A tyrosine stands on one of the target's helices, in a site that also includes a histidine, several acidic side chains and a few hydrophobic ones. The target is a Rap1a immunity protein domain-containing protein from Pectobacterium, and the binder is a 120-residue nanobody.

Target sequence: MKRLLLVGMLGLSFDTLATETVGNFSDGNDLNQWIKASKKIDQGIESNSDYLIHSRLVGYTTAIFDVGSNANLVCAQISNGVAVEQIVDIVGNYVEKHPEERSKSASRIAMDALIQAFPCKEK

Starting nanobody: DVQLVESGGGLVQAGGSLRLSCAASGFRVGLSEMYWGRQAPGKGREWVSGIRFGRRGTAYASSVKGRFTISRDNAKNTLYLQMNNLKPEDTALYYCAKLEYLVGGQEPYWGQGTQVTVSS

This is the structural model for those sequences.
Amino acid sequence: MKRLLLVGMLGLSFDTLATETVGNFSDGNDLNQWIKASKKIDQGIESNSDYLIHSRLVGYTTAIFDVGSNANLVCAQISNGVAVEQIVDIVGNYVEKHPEERSKSASRIAMDALIQAFPCKEK
Amino acid sequence: DVQLVESGGGLVQAGGSLRLSCAASGFRVGLSEMYWGRQAPGKGREWVSGIRFGRRGTAYASSVKGRFTISRDNAKNTLYLQMNNLKPEDTALYYCAKLEYLVGGQEPYWGQGTQVTVSS
Repeated sequence: MKRLLLVGMLGLSFDTLATETVGNFSDGNDLNQWIKASKKIDQGIESNSDYLIHSRLVGYTTAIFDVGSNANLVCAQISNGVAVEQIVDIVGNYVEKHPEERSKSASRIAMDALIQAFPCKEK
Repeated sequence: DVQLVESGGGLVQAGGSLRLSCAASGFRVGLSEMYWGRQAPGKGREWVSGIRFGRRGTAYASSVKGRFTISRDNAKNTLYLQMNNLKPEDTALYYCAKLEYLVGGQEPYWGQGTQVTVSS
């Protein structure tokens, strides 16, 4: 007999564990810090590193936009003239308005913000 | 709601100086790629000077290099062009522009311009 009882006797329990924790490089606290760098640039009080951090924010949010657009989750029509700066602001405003979500992965937060801003029509 | 309003043009004698300003609203100058262009009567638009995102990405047309300086003040959301040693050939409508990155492509957005007239 190879199993379940032996596992329980070794201190492993019946496991109905546990959703796996998904690994992420960045969360909402990271997004919030990147947004602060952008605000320092806007205010004219930036350091050199703030430009690099803002570029990270731009690259991150536009990559999530492209994934959402290609997956038909984010629907921004070309004819509407949606600008990169608008995309970044949508994500930044969402992060500021939802401090309770900052422990979530940055990609989930950015995707949620973009889906809310550019909903696709249902059929 | 993107607006670019140029000012500081006028009539100046050859060898003189002017400083043009571009007051921006609806976007952030410090986070944008921007440039100055000019259009002389009967000619097409000419790129004059650009400033890229970040501190050090300035570039100039060969006709103005060494005489003109582009700069910005992020706190005032304003782009500048300092023009020294002006020549009659510099007579033109000067405009600032923002390179707009849109879904599906890029295109410039520009203001209406400010006239610079250089007399000999």

All structures and binding outcomes here are computed, not measured. Residues are numbered sequentially along each chain, not by an antibody scheme. Each candidate is built from the working design, the best so far, and compared with it.

## Candidate 1: position 102

The model suggests that leucine 102 to methionine, in the binder's CDR3 loop, leaves affinity for the target about where it was. Neither version can be placed reliably on the target, so there are no contacts to compare. The starting nanobody remains the working design.

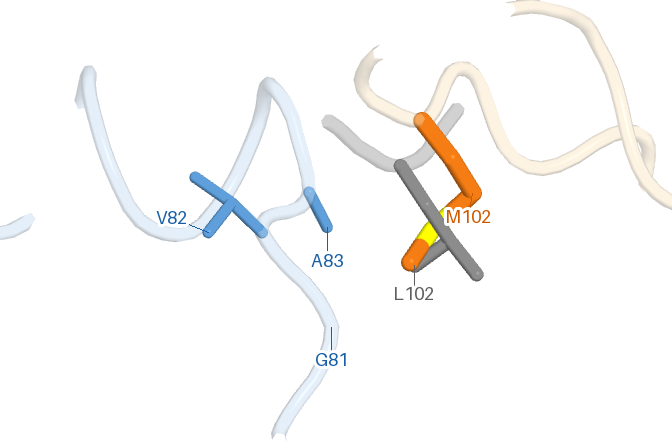
Leucine 102 to methionine, with the old side chain in gray, the new one in orange and target Gly81, Val82 and Ala83 in blue. The close-ups each come from a single predicted structure, whose polar contacts are dashed; the text counts only contacts that most of the models share.

## Candidate 2: position 101

The model says tyrosine 101 to arginine, in CDR3, strengthens the interface. A defined binding arrangement now emerges, with Arg101 resting against target Val84 and their backbones hydrogen-bonded. Tyrosine has the same backbone groups, so the advantage may lie in how the more flexible side chain fits. Arg101 is carried forward.

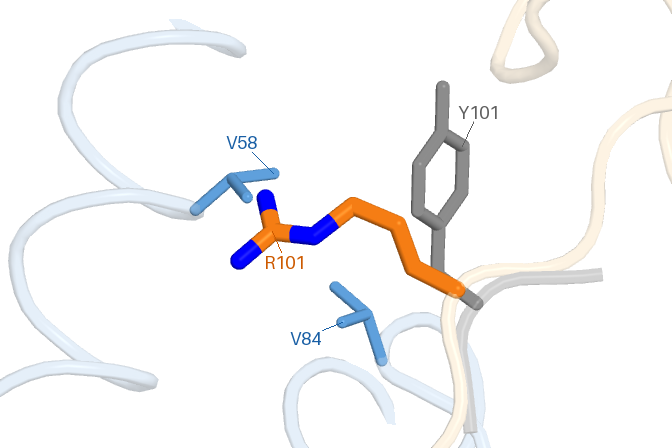
Tyrosine 101 to arginine, with target Val58 and Val84.

## Candidate 3: position 31

Predicted effect on affinity, leucine 31 to arginine in CDR1: highly beneficial. Leucine lies against target Ile41 and His54. Arginine keeps the His54 contact and forms salt bridges with target Asp42, Glu85 and Asp89, suggesting that this acidic cluster suits a long, positive side chain.

Nearby, binder Arg28 trades its salt bridge with target Asp89 for hydrogen bonds to Glu85 and the Asp42 backbone, and binder Phe53 meets target His54. Arg31 joins the working design.

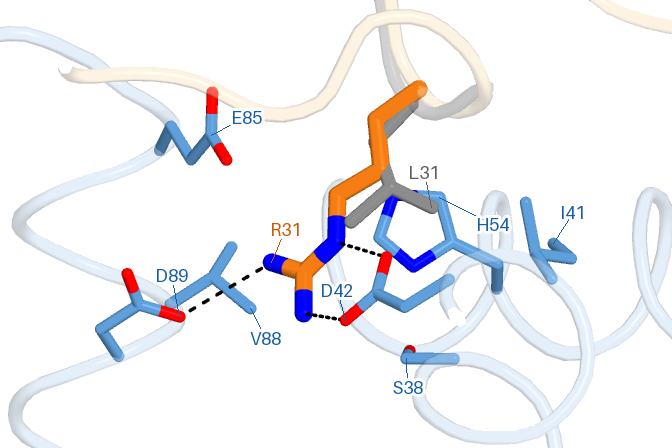
Leucine 31 to arginine, with target Asp42, His54, Glu85 and Asp89.

## Candidate 4: positions 30, 98 and 101

Under glycine 30 to alanine, lysine 98 to aspartate and arginine 101 to lysine, predicted affinity moves sharply downward. In the working design, Gly30 of CDR1 grazes target Ile41 and Tyr51, Lys98 of CDR3 grazes target Glu85, and Arg101 holds target Val84. The variant has no dependable placement. Aspartate may repel Glu85, but this candidate cannot separate the three substitutions, and none is kept.

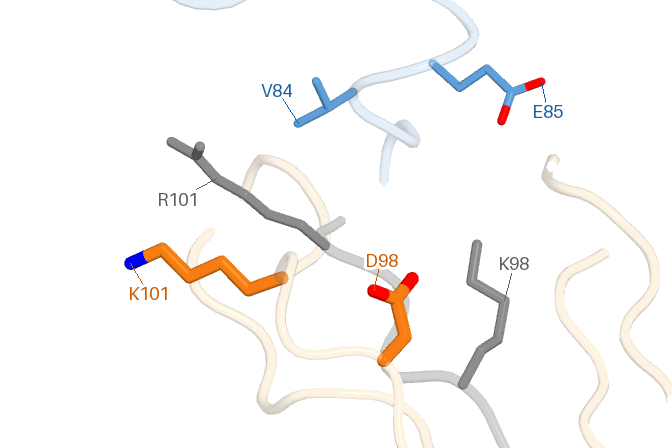
Arginine 101 to lysine and lysine 98 to aspartate, with target Val84 and Glu85.

## Candidate 5: position 30

With glycine 30 to alanine alone in place, predicted binding is weaker than for the working design. The added methyl presses on target Ile41, which glycine only brushes. Binder Arg31 loses its bridge to target Glu85, while binder Arg28 exchanges its bond to the target's Asp42 backbone for bridges to Glu85 and Asp89.

Even a methyl may be enough to nudge CDR1. The loss is smaller than in candidate 4, so one or both of the other substitutions probably contribute there. Gly30 stays.

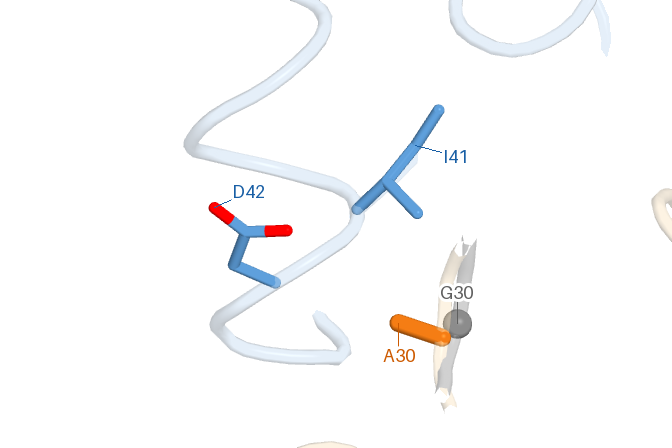
Glycine 30 to alanine, with target Ile41 and Asp42.

## Candidate 6: positions 53, 104 and 108

The model suggests that phenylalanine 53 to proline, glycine 104 to phenylalanine and proline 108 to isoleucine together leave affinity higher than before. In CDR2, Phe53 touches target Ile41, Tyr51 and His54, and proline retains only Tyr51. In CDR3, Phe104 reaches target Ile78 where glycine makes no lasting contact. Neither residue at 108 engages the target steadily.

Binder Arg28 and Arg31 rearrange as in candidate 5, so that shift alone does not explain the gain. The new hydrophobic contact is a plausible contributor, but is not isolated. All three substitutions are carried forward.

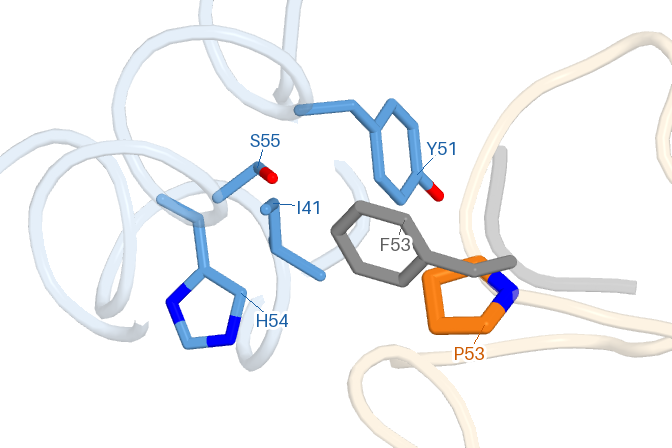
Phenylalanine 53 to proline, with target Ile41, Tyr51, His54 and Ser55.

## Candidate 7: position 30

The model says glycine 30 to methionine greatly weakens the interface. Glycine sits just within reach of target Ile41 and Tyr51, and with methionine the complex no longer has a reliable structure. Together with the alanine result, this suggests there is little room for a side chain. The substitution is dropped.

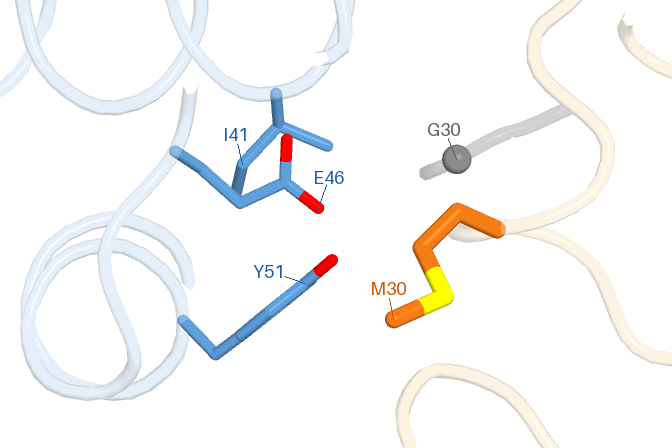
Glycine 30 to methionine, with target Ile41, Glu46 and Tyr51.

## Candidate 8: positions 54, 102 and 103

Expected effect on affinity, glycine 54 to arginine with leucine 102 to isoleucine and valine 103 to leucine: detrimental. Arg54 in CDR2 only skims target Tyr51, as glycine does. Ile102 adds target Val82 to its contacts with Gly81 and Ala83. Leu103 keeps target Phe65 and the backbone bond to Val82, but its side chain leaves Val82 for Ile78.

Binder Arg28 swaps its bridges to target Glu85 and Asp89 for a bond to the Asp42 backbone. Glu85 gains a hydrogen bond from binder Ser32, but also has the negative binder Glu100 close by. Poorer charge pairing may explain the loss, though no single substitution can be blamed. None is kept.

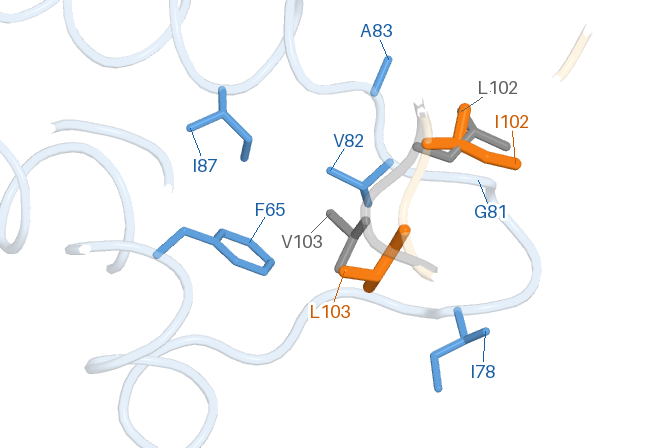
Valine 103 to leucine and leucine 102 to isoleucine, with target Phe65, Ile78, Val82 and Ala83.

## Candidate 9: position 31

Under arginine 31 to alanine, modelled affinity falls steeply. Arginine bridges target Asp42 and Asp89 and leans on His54, while the alanine variant cannot be positioned with confidence. Losing both charge and reach probably removes an anchor. Arg31 stays.

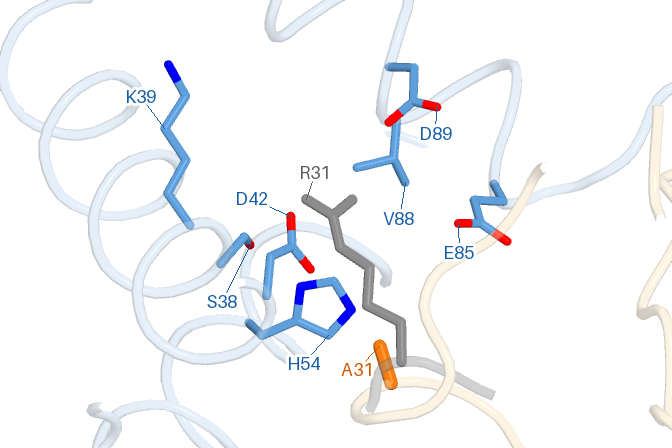
Arginine 31 to alanine, with target Asp42, His54 and Asp89.

## Candidate 10: position 98

With lysine 98 to histidine in place, predicted binding is about the same as for the working design. Lysine's marginal contact with target Glu85 disappears and histidine makes no steady replacement, so that contact seems to contribute little at this stage. Lys98 is retained.

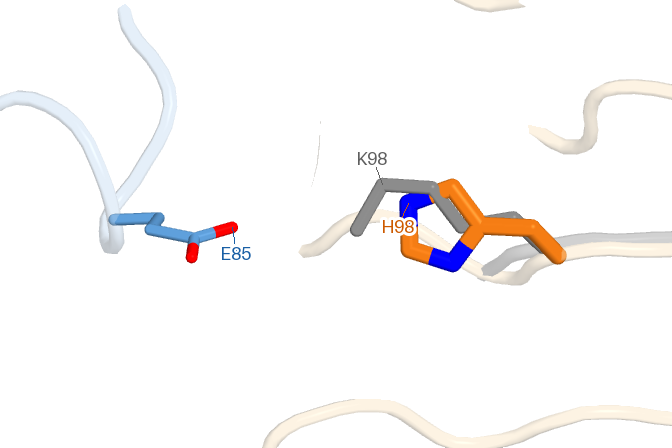
Lysine 98 to histidine, with target Glu85.

## Candidate 11: position 31

The model suggests that arginine 31 to glutamate leaves affinity far lower than before. No trustworthy complex emerges. A negative side chain cannot replace arginine's bridges to target Asp42 and Asp89, and is probably repelled by them. The working design is unchanged.

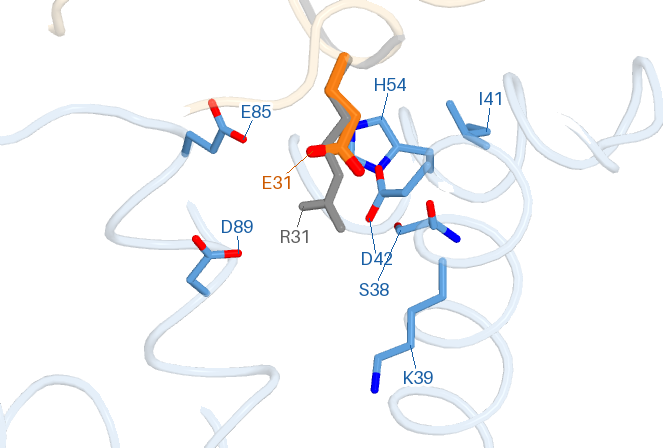
Arginine 31 to glutamate, laid onto the earlier design's pose, with target Asp42, Glu85 and Asp89.

## Candidate 12: position 103

The model says valine 103 to methionine leaves the interface about as strong as before. Both residues touch target Phe65 and pair backbones with Val82, though methionine's side chain lies against target Ile78 instead of Val82. The position appears to accept more than one hydrophobic shape. Val103 stays.

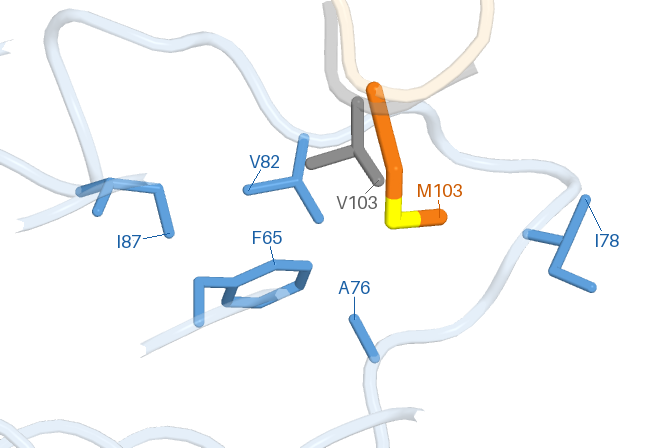
Valine 103 to methionine, with target Phe65, Ile78 and Val82.

## Candidate 13: positions 27, 31 and 32

Predicted effect on affinity, phenylalanine 27 to valine with arginine 31 to lysine and serine 32 to glutamate, all in CDR1: severely detrimental. Position 27 stays at the fringe of target Glu85. Lys31 keeps the bridge to target Asp42 and the His54 contact, hydrogen-bonds to target Ser38 and touches Ile41, but no longer bridges Asp89. Glu32 puts a negative charge beside target Glu85, which serine only brushes.

The missing bridge and the repulsion are both plausible causes, so lysine cannot be judged alone. A new contact between binder Asn74 and target Ile41 does not compensate, and the set is dropped.

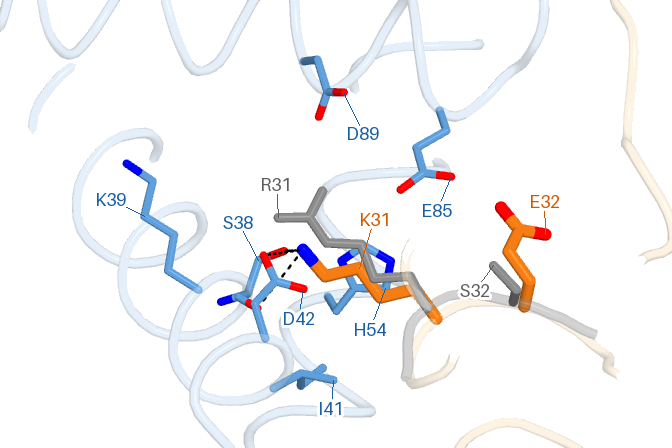
Arginine 31 to lysine and serine 32 to glutamate, with target Ser38, Asp42, Glu85 and Asp89.

## Candidate 14: position 31

Under arginine 31 to leucine, which restores the starting residue, computed affinity moves far downward. Leucine fits against target Ile41 and His54 but cannot bridge Asp42 or Asp89, and binder Glu100 now sits close to target Glu85. Hydrophobic contact appears to be a poor substitute for charge pairing here. Arg31 remains.

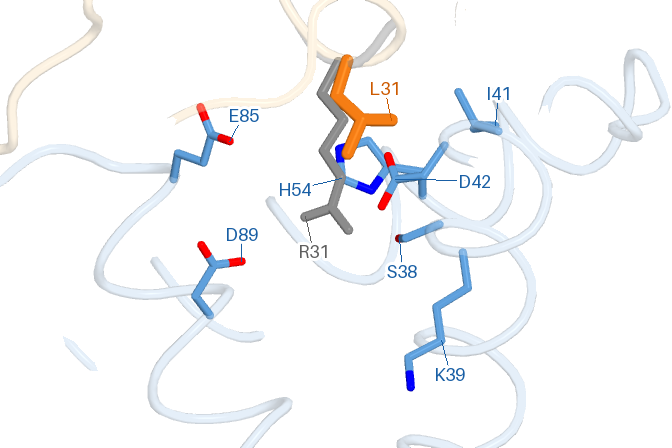
Arginine 31 to leucine, with target Ile41, Asp42, His54 and Asp89.

## Candidate 15: position 100

With glutamate 100 to phenylalanine in place in CDR3, predicted binding is stronger than for the working design. Glutamate touches target Ala83, whereas the ring lies against target Glu85. Binder Arg28 gives up its bridges to target Glu85 and Asp89 and bonds to the Asp42 backbone. The gain may come from removing a negative charge near an acidic surface, from the ring's packing, or both. Phe100 is carried forward.

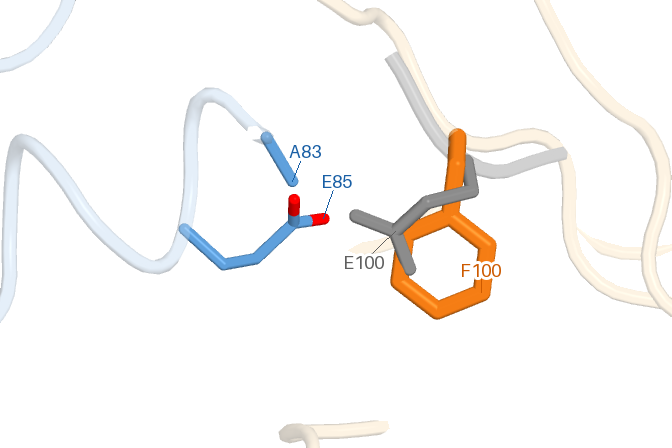
Glutamate 100 to phenylalanine, with target Ala83 and Glu85.

## Candidate 16: position 104

The model suggests that phenylalanine 104 to tryptophan leaves affinity roughly where it was. The larger ring keeps target Ile78 and also reaches Ala76, Gln77 and Gly81. The contacts do not explain why this wider footprint brings no gain. Phe104 stays.

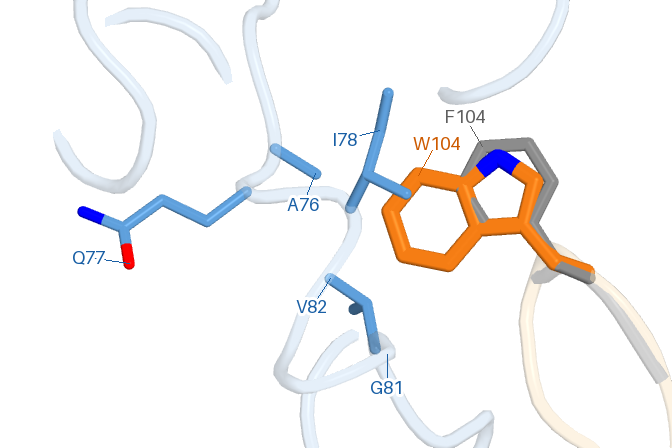
Phenylalanine 104 to tryptophan, with target Ala76, Gln77, Ile78 and Gly81.

## Candidate 17: position 30

The model says glycine 30 to methionine, now alongside Phe100, weakens the interface severely. As in candidate 7, the binder loses its defined placement, consistent with crowding against target Ile41 and Tyr51. Gly30 is retained.

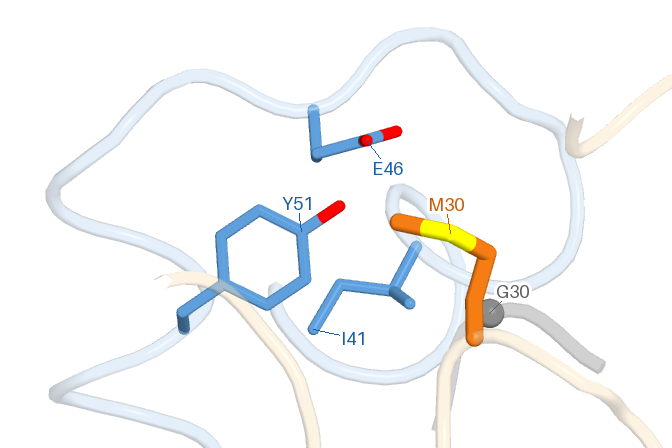
Glycine 30 to methionine, with target Ile41, Glu46 and Tyr51.

## Candidate 18: position 104

Effect on affinity, phenylalanine 104 to valine: essentially none expected. Valine still reaches target Ile78, which suggests that a modest hydrophobic side chain is enough. The working design keeps Phe104.

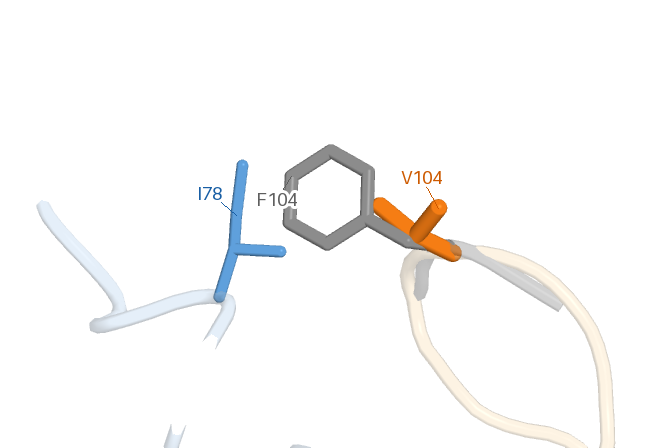
Phenylalanine 104 to valine, with target Ile78.

## The resulting design

Candidate 15 is the best of the series, with a confidently modelled interface and far better predicted binding than the start. It carries Arg31, Pro53, Phe100, Arg101, Phe104 and Ile108.

Final sequence: DVQLVESGGGLVQAGGSLRLSCAASGFRVGRSEMYWGRQAPGKGREWVSGIRPGRRGTAYASSVKGRFTISRDNAKNTLYLQMNNLKPEDTALYYCAKLFRLVFGQEIYWGQGTQVTVSS

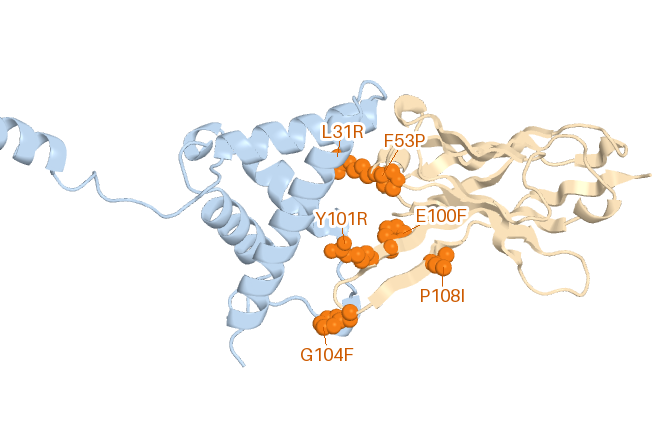
The whole final complex, with the target in pale blue, the binder in pale orange and side chains that differ from the start as orange spheres.

## What this target wants

The predictions favor positive charge facing the target's acidic residues. Above all they favor arginine at binder position 31, bridging target Asp42 and Asp89 and lying against His54. In the final model, binder Arg28 also pairs with Asp42, and binder Lys98 with target Glu85, although histidine at 98 is tolerated in an earlier design. Target Tyr51, the helix tyrosine, meets binder Pro53 and hydrogen-bonds with framework Arg72 and Asn74, none of them tested individually.

In CDR3, the predictions favor phenylalanine over glutamate at 100 and arginine over tyrosine at 101. The backbones of binder residues 101 and 103 pair with target Val84 and Val82, and hydrophobic side chains at 102, 103 and 104 cover target Ala83, Phe65 and Ile78 respectively. Size seems to matter little at the last two: valine or methionine serves at 103, and valine, phenylalanine or tryptophan at 104.

The predictions argue against replacing Arg31, against adding a side chain at Gly30 and, less directly, against acidic residues at binder positions 32, 98 and 100, near target Glu85.